# Tuning a nanobody against a bacterial exonuclease

The target was a bacterial exonuclease, or possibly one domain of it. The binding site combined a helical surface with a neighbouring strand and nearby loops. The binder was a 119-residue nanobody, numbered sequentially along its chain rather than by an antibody scheme. All structures and outcomes here were predicted by computer, and none was tested experimentally.

Target sequence: MLSFGSAAFDANGRLLSTFAANLELLEGAASSPATMEFWKANPAAWNATRVDCQAPSIAMPAYSAWLKTLPGKSVFVGYPAAFDFMFVYWYLMRFAGESPFSHSALDIKTYAMAMLRLPYRQSTKRNMPRRWKGDLPHTHVALDDAIEQGRIFCMMLEENRSSATGDGT

Starting nanobody: QVQLVESGGGLVQAGGSLRLSCAASGSFSGVVMMGWYRQAPGKQRELVAAIVPDGKIIYADSVKGRFTISRDNAKNTVYLQMNSLKPGDTAVYYCNLLVQEDLRVKNYWGQGTQVTVSS

Structure prediction before any mutation:
Amino acid sequence: MLSFGSAAFDANGRLLSTFAANLELLEGAASSPATMEFWKANPAAWNATRVDCQAPSIAMPAYSAWLKTLPGKSVFVGYPAAFDFMFVYWYLMRFAGESPFSHSALDIKTYAMAMLRLPYRQSTKRNMPRRWKGDLPHTHVALDDAIEQGRIFCMMLEENRSSATGDGT
Amino acid sequence: QVQLVESGGGLVQAGGSLRLSCAASGSFSGVVMMGWYRQAPGKQRELVAAIVPDGKIIYADSVKGRFTISRDNAKNTVYLQMNSLKPGDTAVYYCNLLVQEDLRVKNYWGQGTQVTVSS
Repeated sequence: MLSFGSAAFDANGRLLSTFAANLELLEGAASSPATMEFWKANPAAWNATRVDCQAPSIAMPAYSAWLKTLPGKSVFVGYPAAFDFMFVYWYLMRFAGESPFSHSALDIKTYAMAMLRLPYRQSTKRNMPRRWKGDLPHTHVALDDAIEQGRIFCMMLEENRSSATGDGT
Repeated sequence: QVQLVESGGGLVQAGGSLRLSCAASGSFSGVVMMGWYRQAPGKQRELVAAIVPDGKIIYADSVKGRFTISRDNAKNTVYLQMNSLKPGDTAVYYCNLLVQEDLRVKNYWGQGTQVTVSS
């Protein structure tokens, strides 16, 4: 994991706080050829992941402590959640000895599948309504992606709550 | 403009004791964590002990029962009482303050104090 970013939102969709870290690579870490070709084609994005790198043994205890300062019990939300949560959970357990998220994560793609009533493979970001998306520039910076996903999810959550109450009076 | 000042390091015989202190000065709020990391030669900096909000205390497994962290809120100071010291505790000890500034979390570090435990 080269870097990660996390954005905390309250139930009303307000951005409360952010956490980001660029990580020193683990000894013996490897990359696929396709991943290396991406970084060779995007040197500015690569350089952004390498500024002020921290050891995971510093970053992960800090991340765990930060999560504990947030109101309520935090839910990990991702798009797709399984890949990101696999890395984040492993790093938390290995370097902080605990996960404030416990063992589960909420997947935005799965939530979109239910709300749009589409097949899972068609529940893509491209097929999401514009009302859930903003005019945010796409970047390869982990924190920017976390903020974008959080805003999309908060829009979905608000729409789902309004539909559940059903009464436009 | 946060500054951390460590003191109390030095040379001690195995089985001995030292007390580290770290005073935080400057303007800050939103403390996320305050405590101690250490770095031995050729190793990564690792957490030793920390105090988080609600008074919860975290210790590395290697120091549990031997080290005690405490805080004086009136002085913005944390202390690390190190008892039953072992040669493996030899390291530079760094004070750490983690704060929330606006929407971001930021680390502050002291200069480090050397602790050397002779056999």

At the start, the nanobody's CDR1 and CDR2 loops lay against the target's helix around Ala65 and Thr69, while framework residues covered target Ile58 and Pro61. CDR3 reached the strand at target Ser17, Thr18 and Phe19. Each candidate was made from the working design, the best so far, and compared with it. Substitutions always refer to the nanobody.

## 1. Met33Arg, Val52Leu and Asn107Ala

Predicted affinity decreased sharply with Met33Arg in CDR1, Val52Leu in CDR2 and Asn107Ala in CDR3. Met33 had packed against target Ala65, while Val52 and Asn107 only grazed the target. The candidate could not be placed reliably. A charge against the nonpolar helix face may have been costly, but the three effects could not be separated.

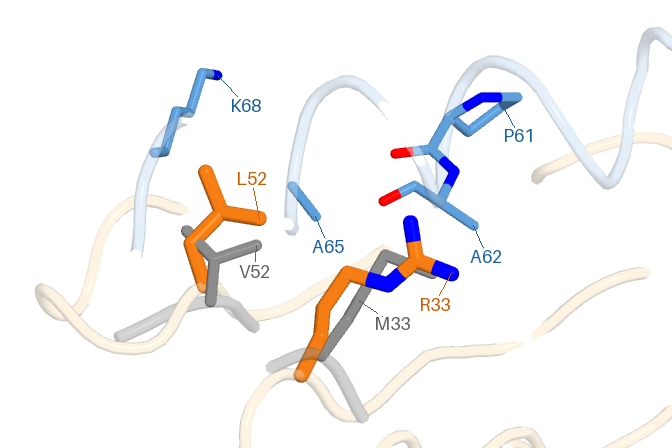
Met33Arg and Val52Leu overlaid on the earlier pose near target Pro61, Ala62 and Ala65, with old side chains gray, new ones orange and target residues blue. Throughout, dashed lines are the polar contacts of just the one model drawn; the description keeps to bonds found in a majority of the models.

## 2. Leu98Tyr

With Leu98Tyr in CDR3, the nanobody was predicted to bind better. Leucine had packed only on target Ala62. Tyrosine kept that contact, reached target Phe19 and Ile58, and hydrogen-bonded to target Gln54. Its broad ring and polar tip probably suited a hydrophobic patch with a polar rim. The nanobody's Met33 also shifted onto target Pro61 and Ala62. This became the working design.

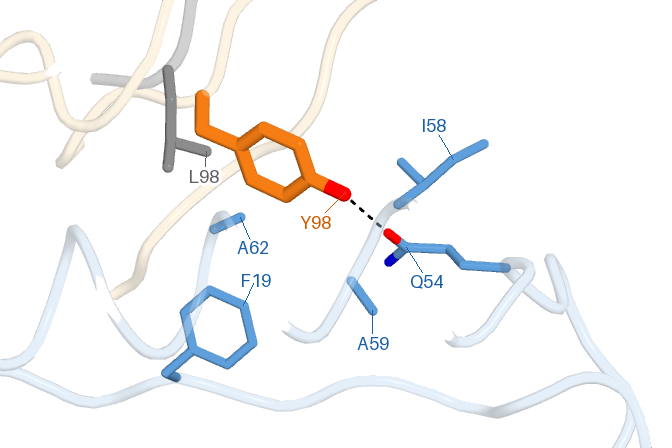
Leu98Tyr among target Phe19, Gln54, Ile58 and Ala62.

## 3. Gln100Leu, Leu103Val and Val105Thr

The CDR3 substitutions Gln100Leu, Leu103Val and Val105Thr brought a large decrease in predicted affinity. Gln100 had hydrogen-bonded to target Ser17, and Leu103 and Val105 had paired their backbones with target Thr18 while packing on nearby hydrophobic residues. No dependable pose emerged. Removing a polar group at 100, shortening 103 and adding a hydroxyl at 105 could each have contributed.

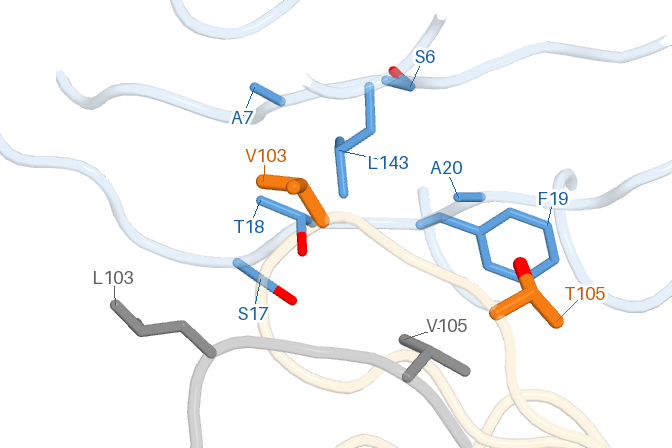
Val105Thr and Leu103Val overlaid on the earlier pose beside target Ser17, Thr18 and Phe19.

## 4. Val32Ala, Leu103Tyr and Arg104Phe

Combining Val32Ala in CDR1 with Leu103Tyr and Arg104Phe in CDR3 gave a candidate predicted to bind far worse. Val32 had rested on target Ala65 and Trp66, and Leu103 on target Leu15 and Leu16, whereas Arg104 made little contact. The new binding mode was uncertain. Alanine may have left a gap, or the aromatic rings may have crowded the strand.

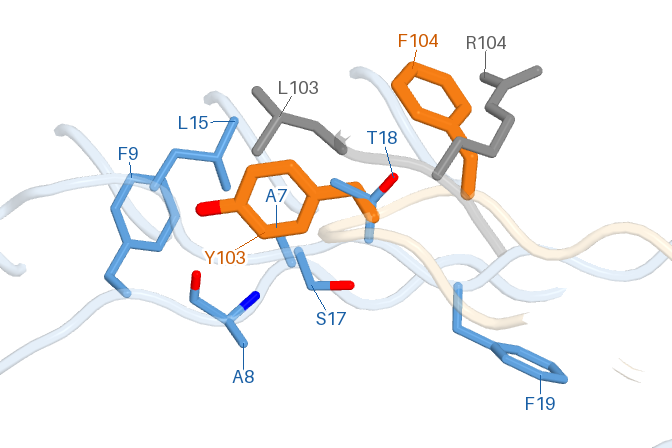
Leu103Tyr and Arg104Phe overlaid on the earlier pose near target Leu15, Thr18 and Phe19.

## 5. Asp54Glu, Lys56Arg and Arg104Ala

Asp54Glu and Lys56Arg in CDR2, with Arg104Ala in CDR3, left predicted affinity essentially unchanged. Glu54 formed a salt bridge with target Lys68, which aspartate had only brushed. Arg56 formed one with target Glu98 but, like the lysine before it, sat near the positive Lys68. Position 104 stayed peripheral, and Leu103 lost its packing on target Leu16. Gains and losses may have cancelled, and the working design was kept.

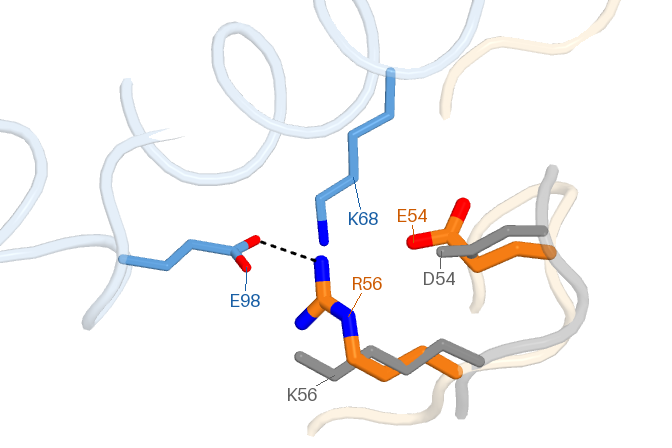
Lys56Arg and Asp54Glu beside target Lys68 and Glu98.

## 6. Asp54Gly, Tyr98Ile and Leu103Glu

Predicted affinity decreased steeply with Asp54Gly, Tyr98Ile and Leu103Glu, and no convincing complex was modelled. Isoleucine could not reproduce Tyr98's hydrogen bond to target Gln54, and glutamate put a charge where Leu103 had met the target's leucines. Both seemed likelier causes than losing the marginal Asp54, though none was tested alone.

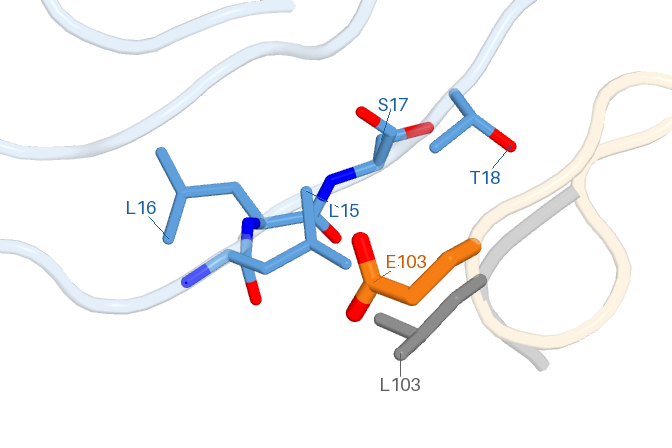
Leu103Glu overlaid on the earlier pose next to target Leu15, Leu16, Ser17 and Thr18.

## 7. Met33Thr

Met33Thr alone produced a nanobody predicted to bind much worse. Methionine had lain across target Pro61 and Ala62, and without it the pose became unreliable. Threonine is short, branched and polar, so it probably could not cover this nonpolar surface.

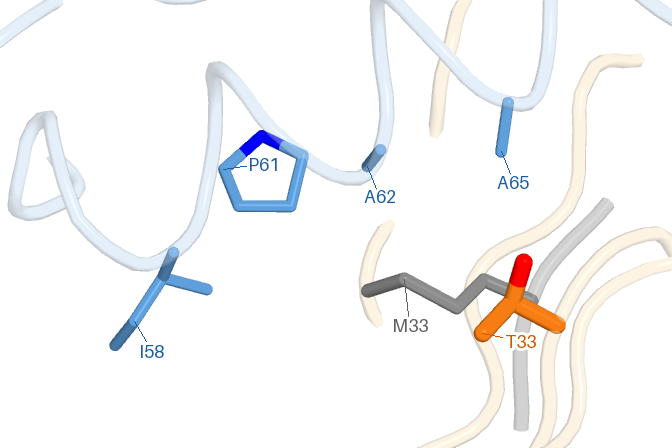
Met33Thr overlaid on the earlier pose facing target Pro61, Ala62 and Ala65.

## 8. Leu103Val, Arg104Gly and Val105Leu

A large decrease in predicted affinity followed Leu103Val, Arg104Gly and Val105Leu. This stretch had paired with target Thr18, with Val105 tucked against target Phe19 and Trp66. The candidate's position could not be established. Glycine may have loosened the backbone, or the resized hydrophobic side chains may have fitted poorly.

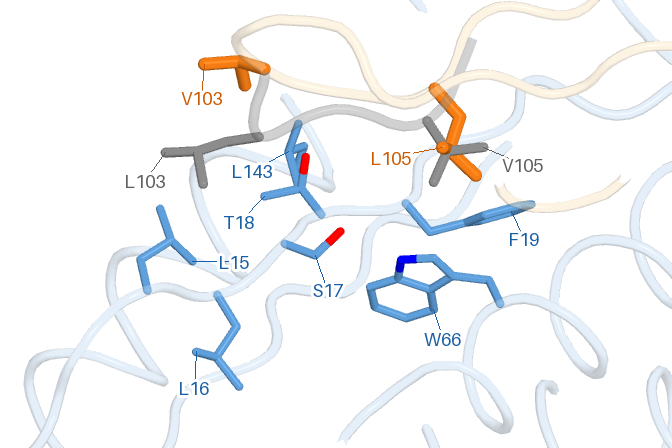
Val105Leu and Leu103Val with target Leu15, Thr18, Phe19 and Trp66.

## 9. Met33Leu, Asp54Arg and Tyr98Asp

The candidate carrying Met33Leu, Asp54Arg and Tyr98Asp was predicted to bind far worse, and its pose was unresolved. Aspartate replaced the ring that had covered target Phe19, Ile58 and Ala62 with a small charged group, and arginine brought positive charge near target Lys68. Either might have hurt, leaving the effect of the milder Met33Leu unknown.

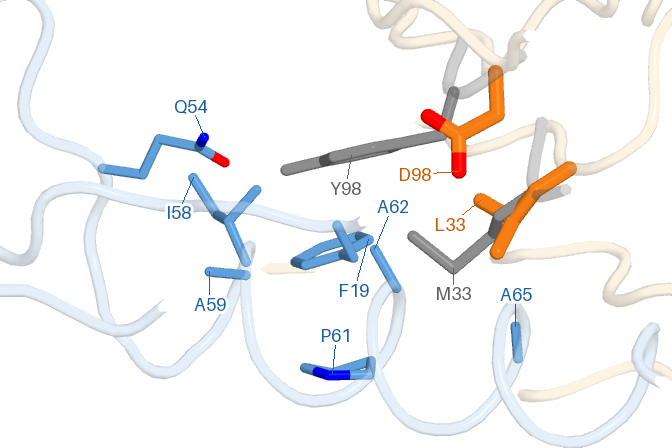
Tyr98Asp and Met33Leu overlaid on the earlier pose near target Phe19, Gln54, Pro61 and Ala62.

## 10. Met33Ala, Tyr98Leu and Gln100Asn

Together, Met33Ala, Tyr98Leu and Gln100Asn decreased predicted affinity greatly. Ala33 lost methionine's packing and only skimmed target Ala65. Leu98 kept target Ala62 but gave up Phe19, Ile58 and Gln54, reversing the gain of candidate 2. Asn100 preserved the hydrogen bond to target Ser17, so the lost contacts at 33 and 98 were the likelier explanation.

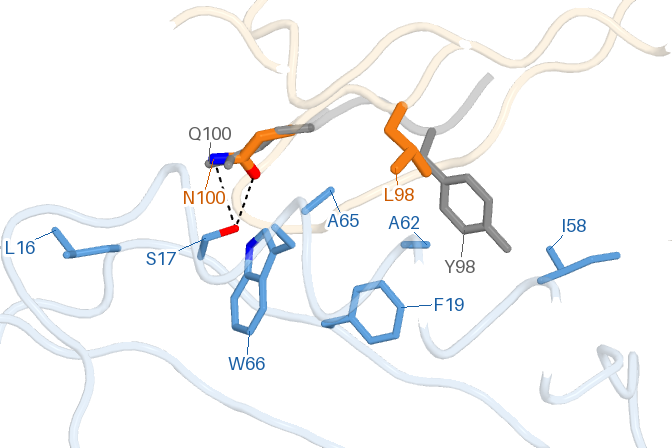
Tyr98Leu and Gln100Asn with target Ser17, Phe19, Ile58 and Ala62.

## 11. Met34Ile, Ile58Lys and Gln100Asn

Predicted affinity increased with Met34Ile in CDR1, Ile58Lys in CDR2 and Gln100Asn in CDR3. The nanobody's Ile58 had made no lasting contact, but lysine formed a salt bridge with target Glu98. Asn100 retained the bond to target Ser17, and position 34 stayed off the interface. Elsewhere, Met33 and Pro53 gained helix contacts, while Tyr98 and Leu103 lost some packing. The salt bridge was a plausible contributor, but was not isolated. All three substitutions entered the working design.

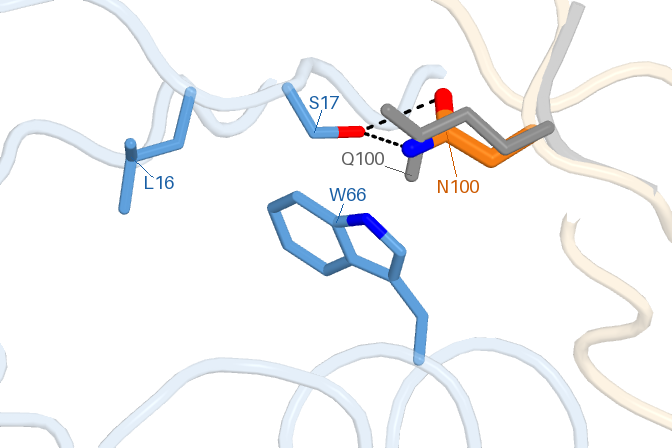
Gln100Asn near target Leu16, Ser17 and Trp66.

## 12. Met33Leu, Pro53Ile and Tyr98Phe

With Met33Leu, Pro53Ile and Tyr98Phe, the nanobody was predicted to bind worse. Leu33 matched methionine's contacts. In CDR2, Pro53 had packed on target Ala65, Lys68 and Thr69, but isoleucine kept only Thr69. Phe98 retained the ring's packing and added target Ile58, yet lacked the hydroxyl to bond with target Gln54. The losses at 53 and 98 could both have mattered.

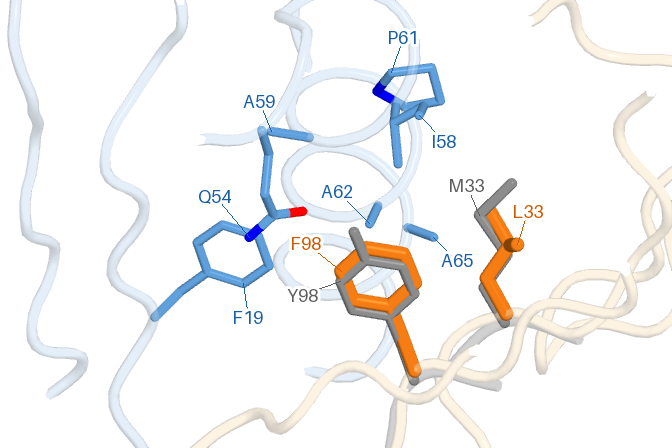
Tyr98Phe and Met33Leu with target Phe19, Gln54, Pro61 and Ala62.

## 13. Met33Ala

On its own, Met33Ala decreased predicted affinity. Methionine had spanned target Pro61, Ala62 and Ala65, whereas alanine hardly reached Ala65. Together with the threonine result, this suggested that the position needed a long nonpolar side chain.

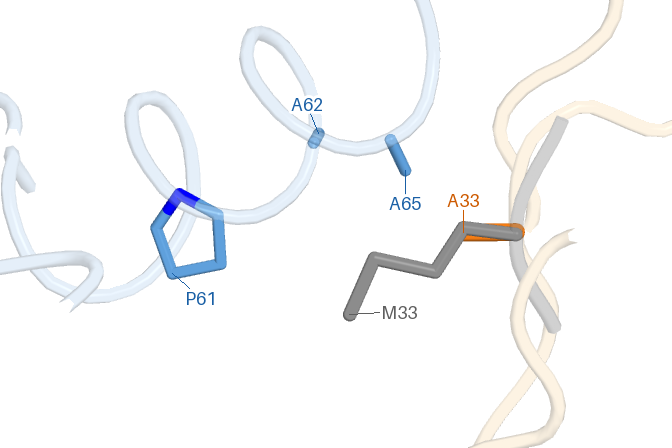
Met33Ala opposite target Pro61, Ala62 and Ala65.

## 14. Val32Ile

Val32Ile made little difference to predicted affinity. Isoleucine kept valine's packing on target Ala65 and Trp66 and extended to Thr69. The larger side chain evidently fitted, but its added contact brought no clear benefit, so valine stayed.

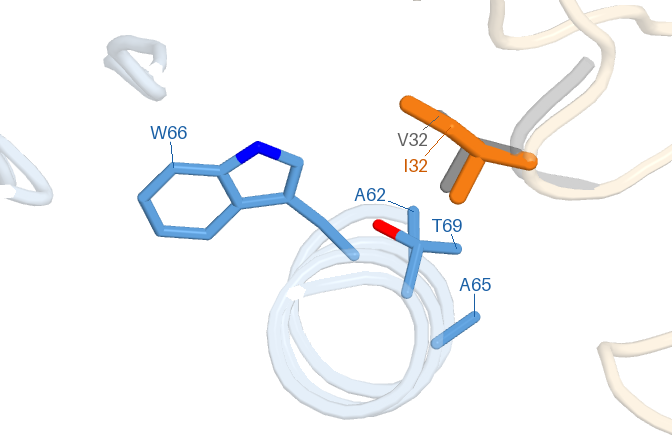
Val32Ile against target Ala65, Trp66 and Thr69.

## 15. Glu101Gln

Predicted affinity held about level after Glu101Gln in CDR3. Neither side chain made persistent contact with the target, which probably explained why removing the charge mattered little. The substitution was not adopted.

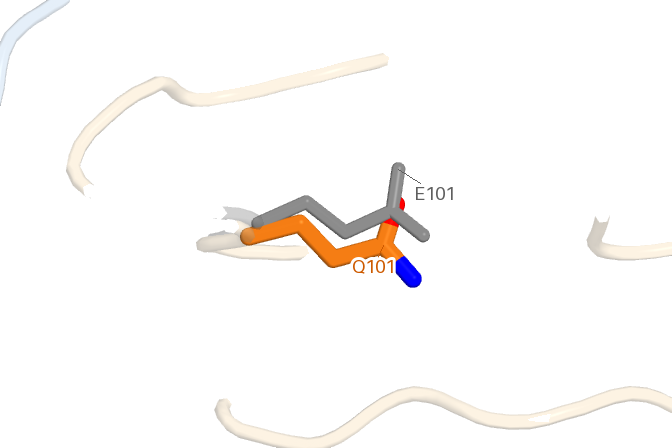
Glu101Gln, with no target residue close enough to be drawn.

## The final design

Candidate 11 was the best overall, carrying Met34Ile, Ile58Lys, Leu98Tyr and Gln100Asn. It had a confidently modelled interface and was predicted to bind far better than the starting nanobody.

Final sequence: QVQLVESGGGLVQAGGSLRLSCAASGSFSGVVMIGWYRQAPGKQRELVAAIVPDGKIKYADSVKGRFTISRDNAKNTVYLQMNSLKPGDTAVYYCNLYVNEDLRVKNYWGQGTQVTVSS

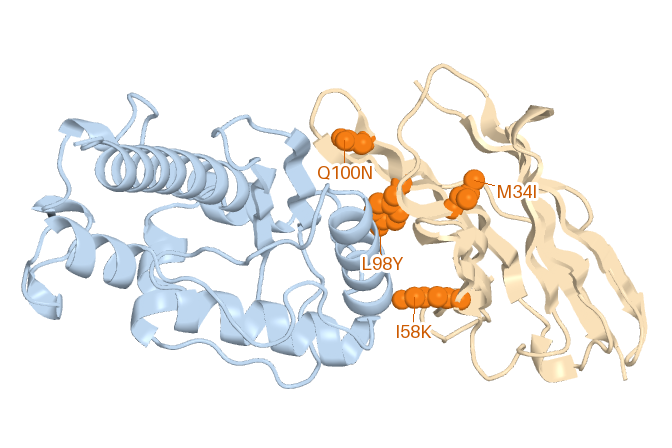
The final complex, with the target pale blue, the nanobody pale orange and side chains that differ from the start as orange spheres.

## What this target wants

The predictions favored hydrophobic coverage of the target's helical face. The clearest evidence was for tyrosine at nanobody position 98, packing on target Phe19 and Ala62 and bonding to Gln54, and for a long nonpolar residue such as methionine at 33. Valine or isoleucine suited 32, Pro53 lay along the same helix, and framework Tyr37, Arg45 and Trp109 covered target Ile58.

Along the target's strand, the favored designs kept Leu103 and Val105 paired with target Thr18, with an amide side chain at 100 bonding to target Ser17. Lysine at nanobody position 58 complemented target Glu98, although added salt bridges did not guarantee a predicted gain.

The predictions argued against short side chains at 33 and, less directly, against replacing Tyr98, putting charges on the hydrophobic patches or altering Leu103 and Val105. Those last warnings came mostly from combined substitutions, so the individual costs remained uncertain.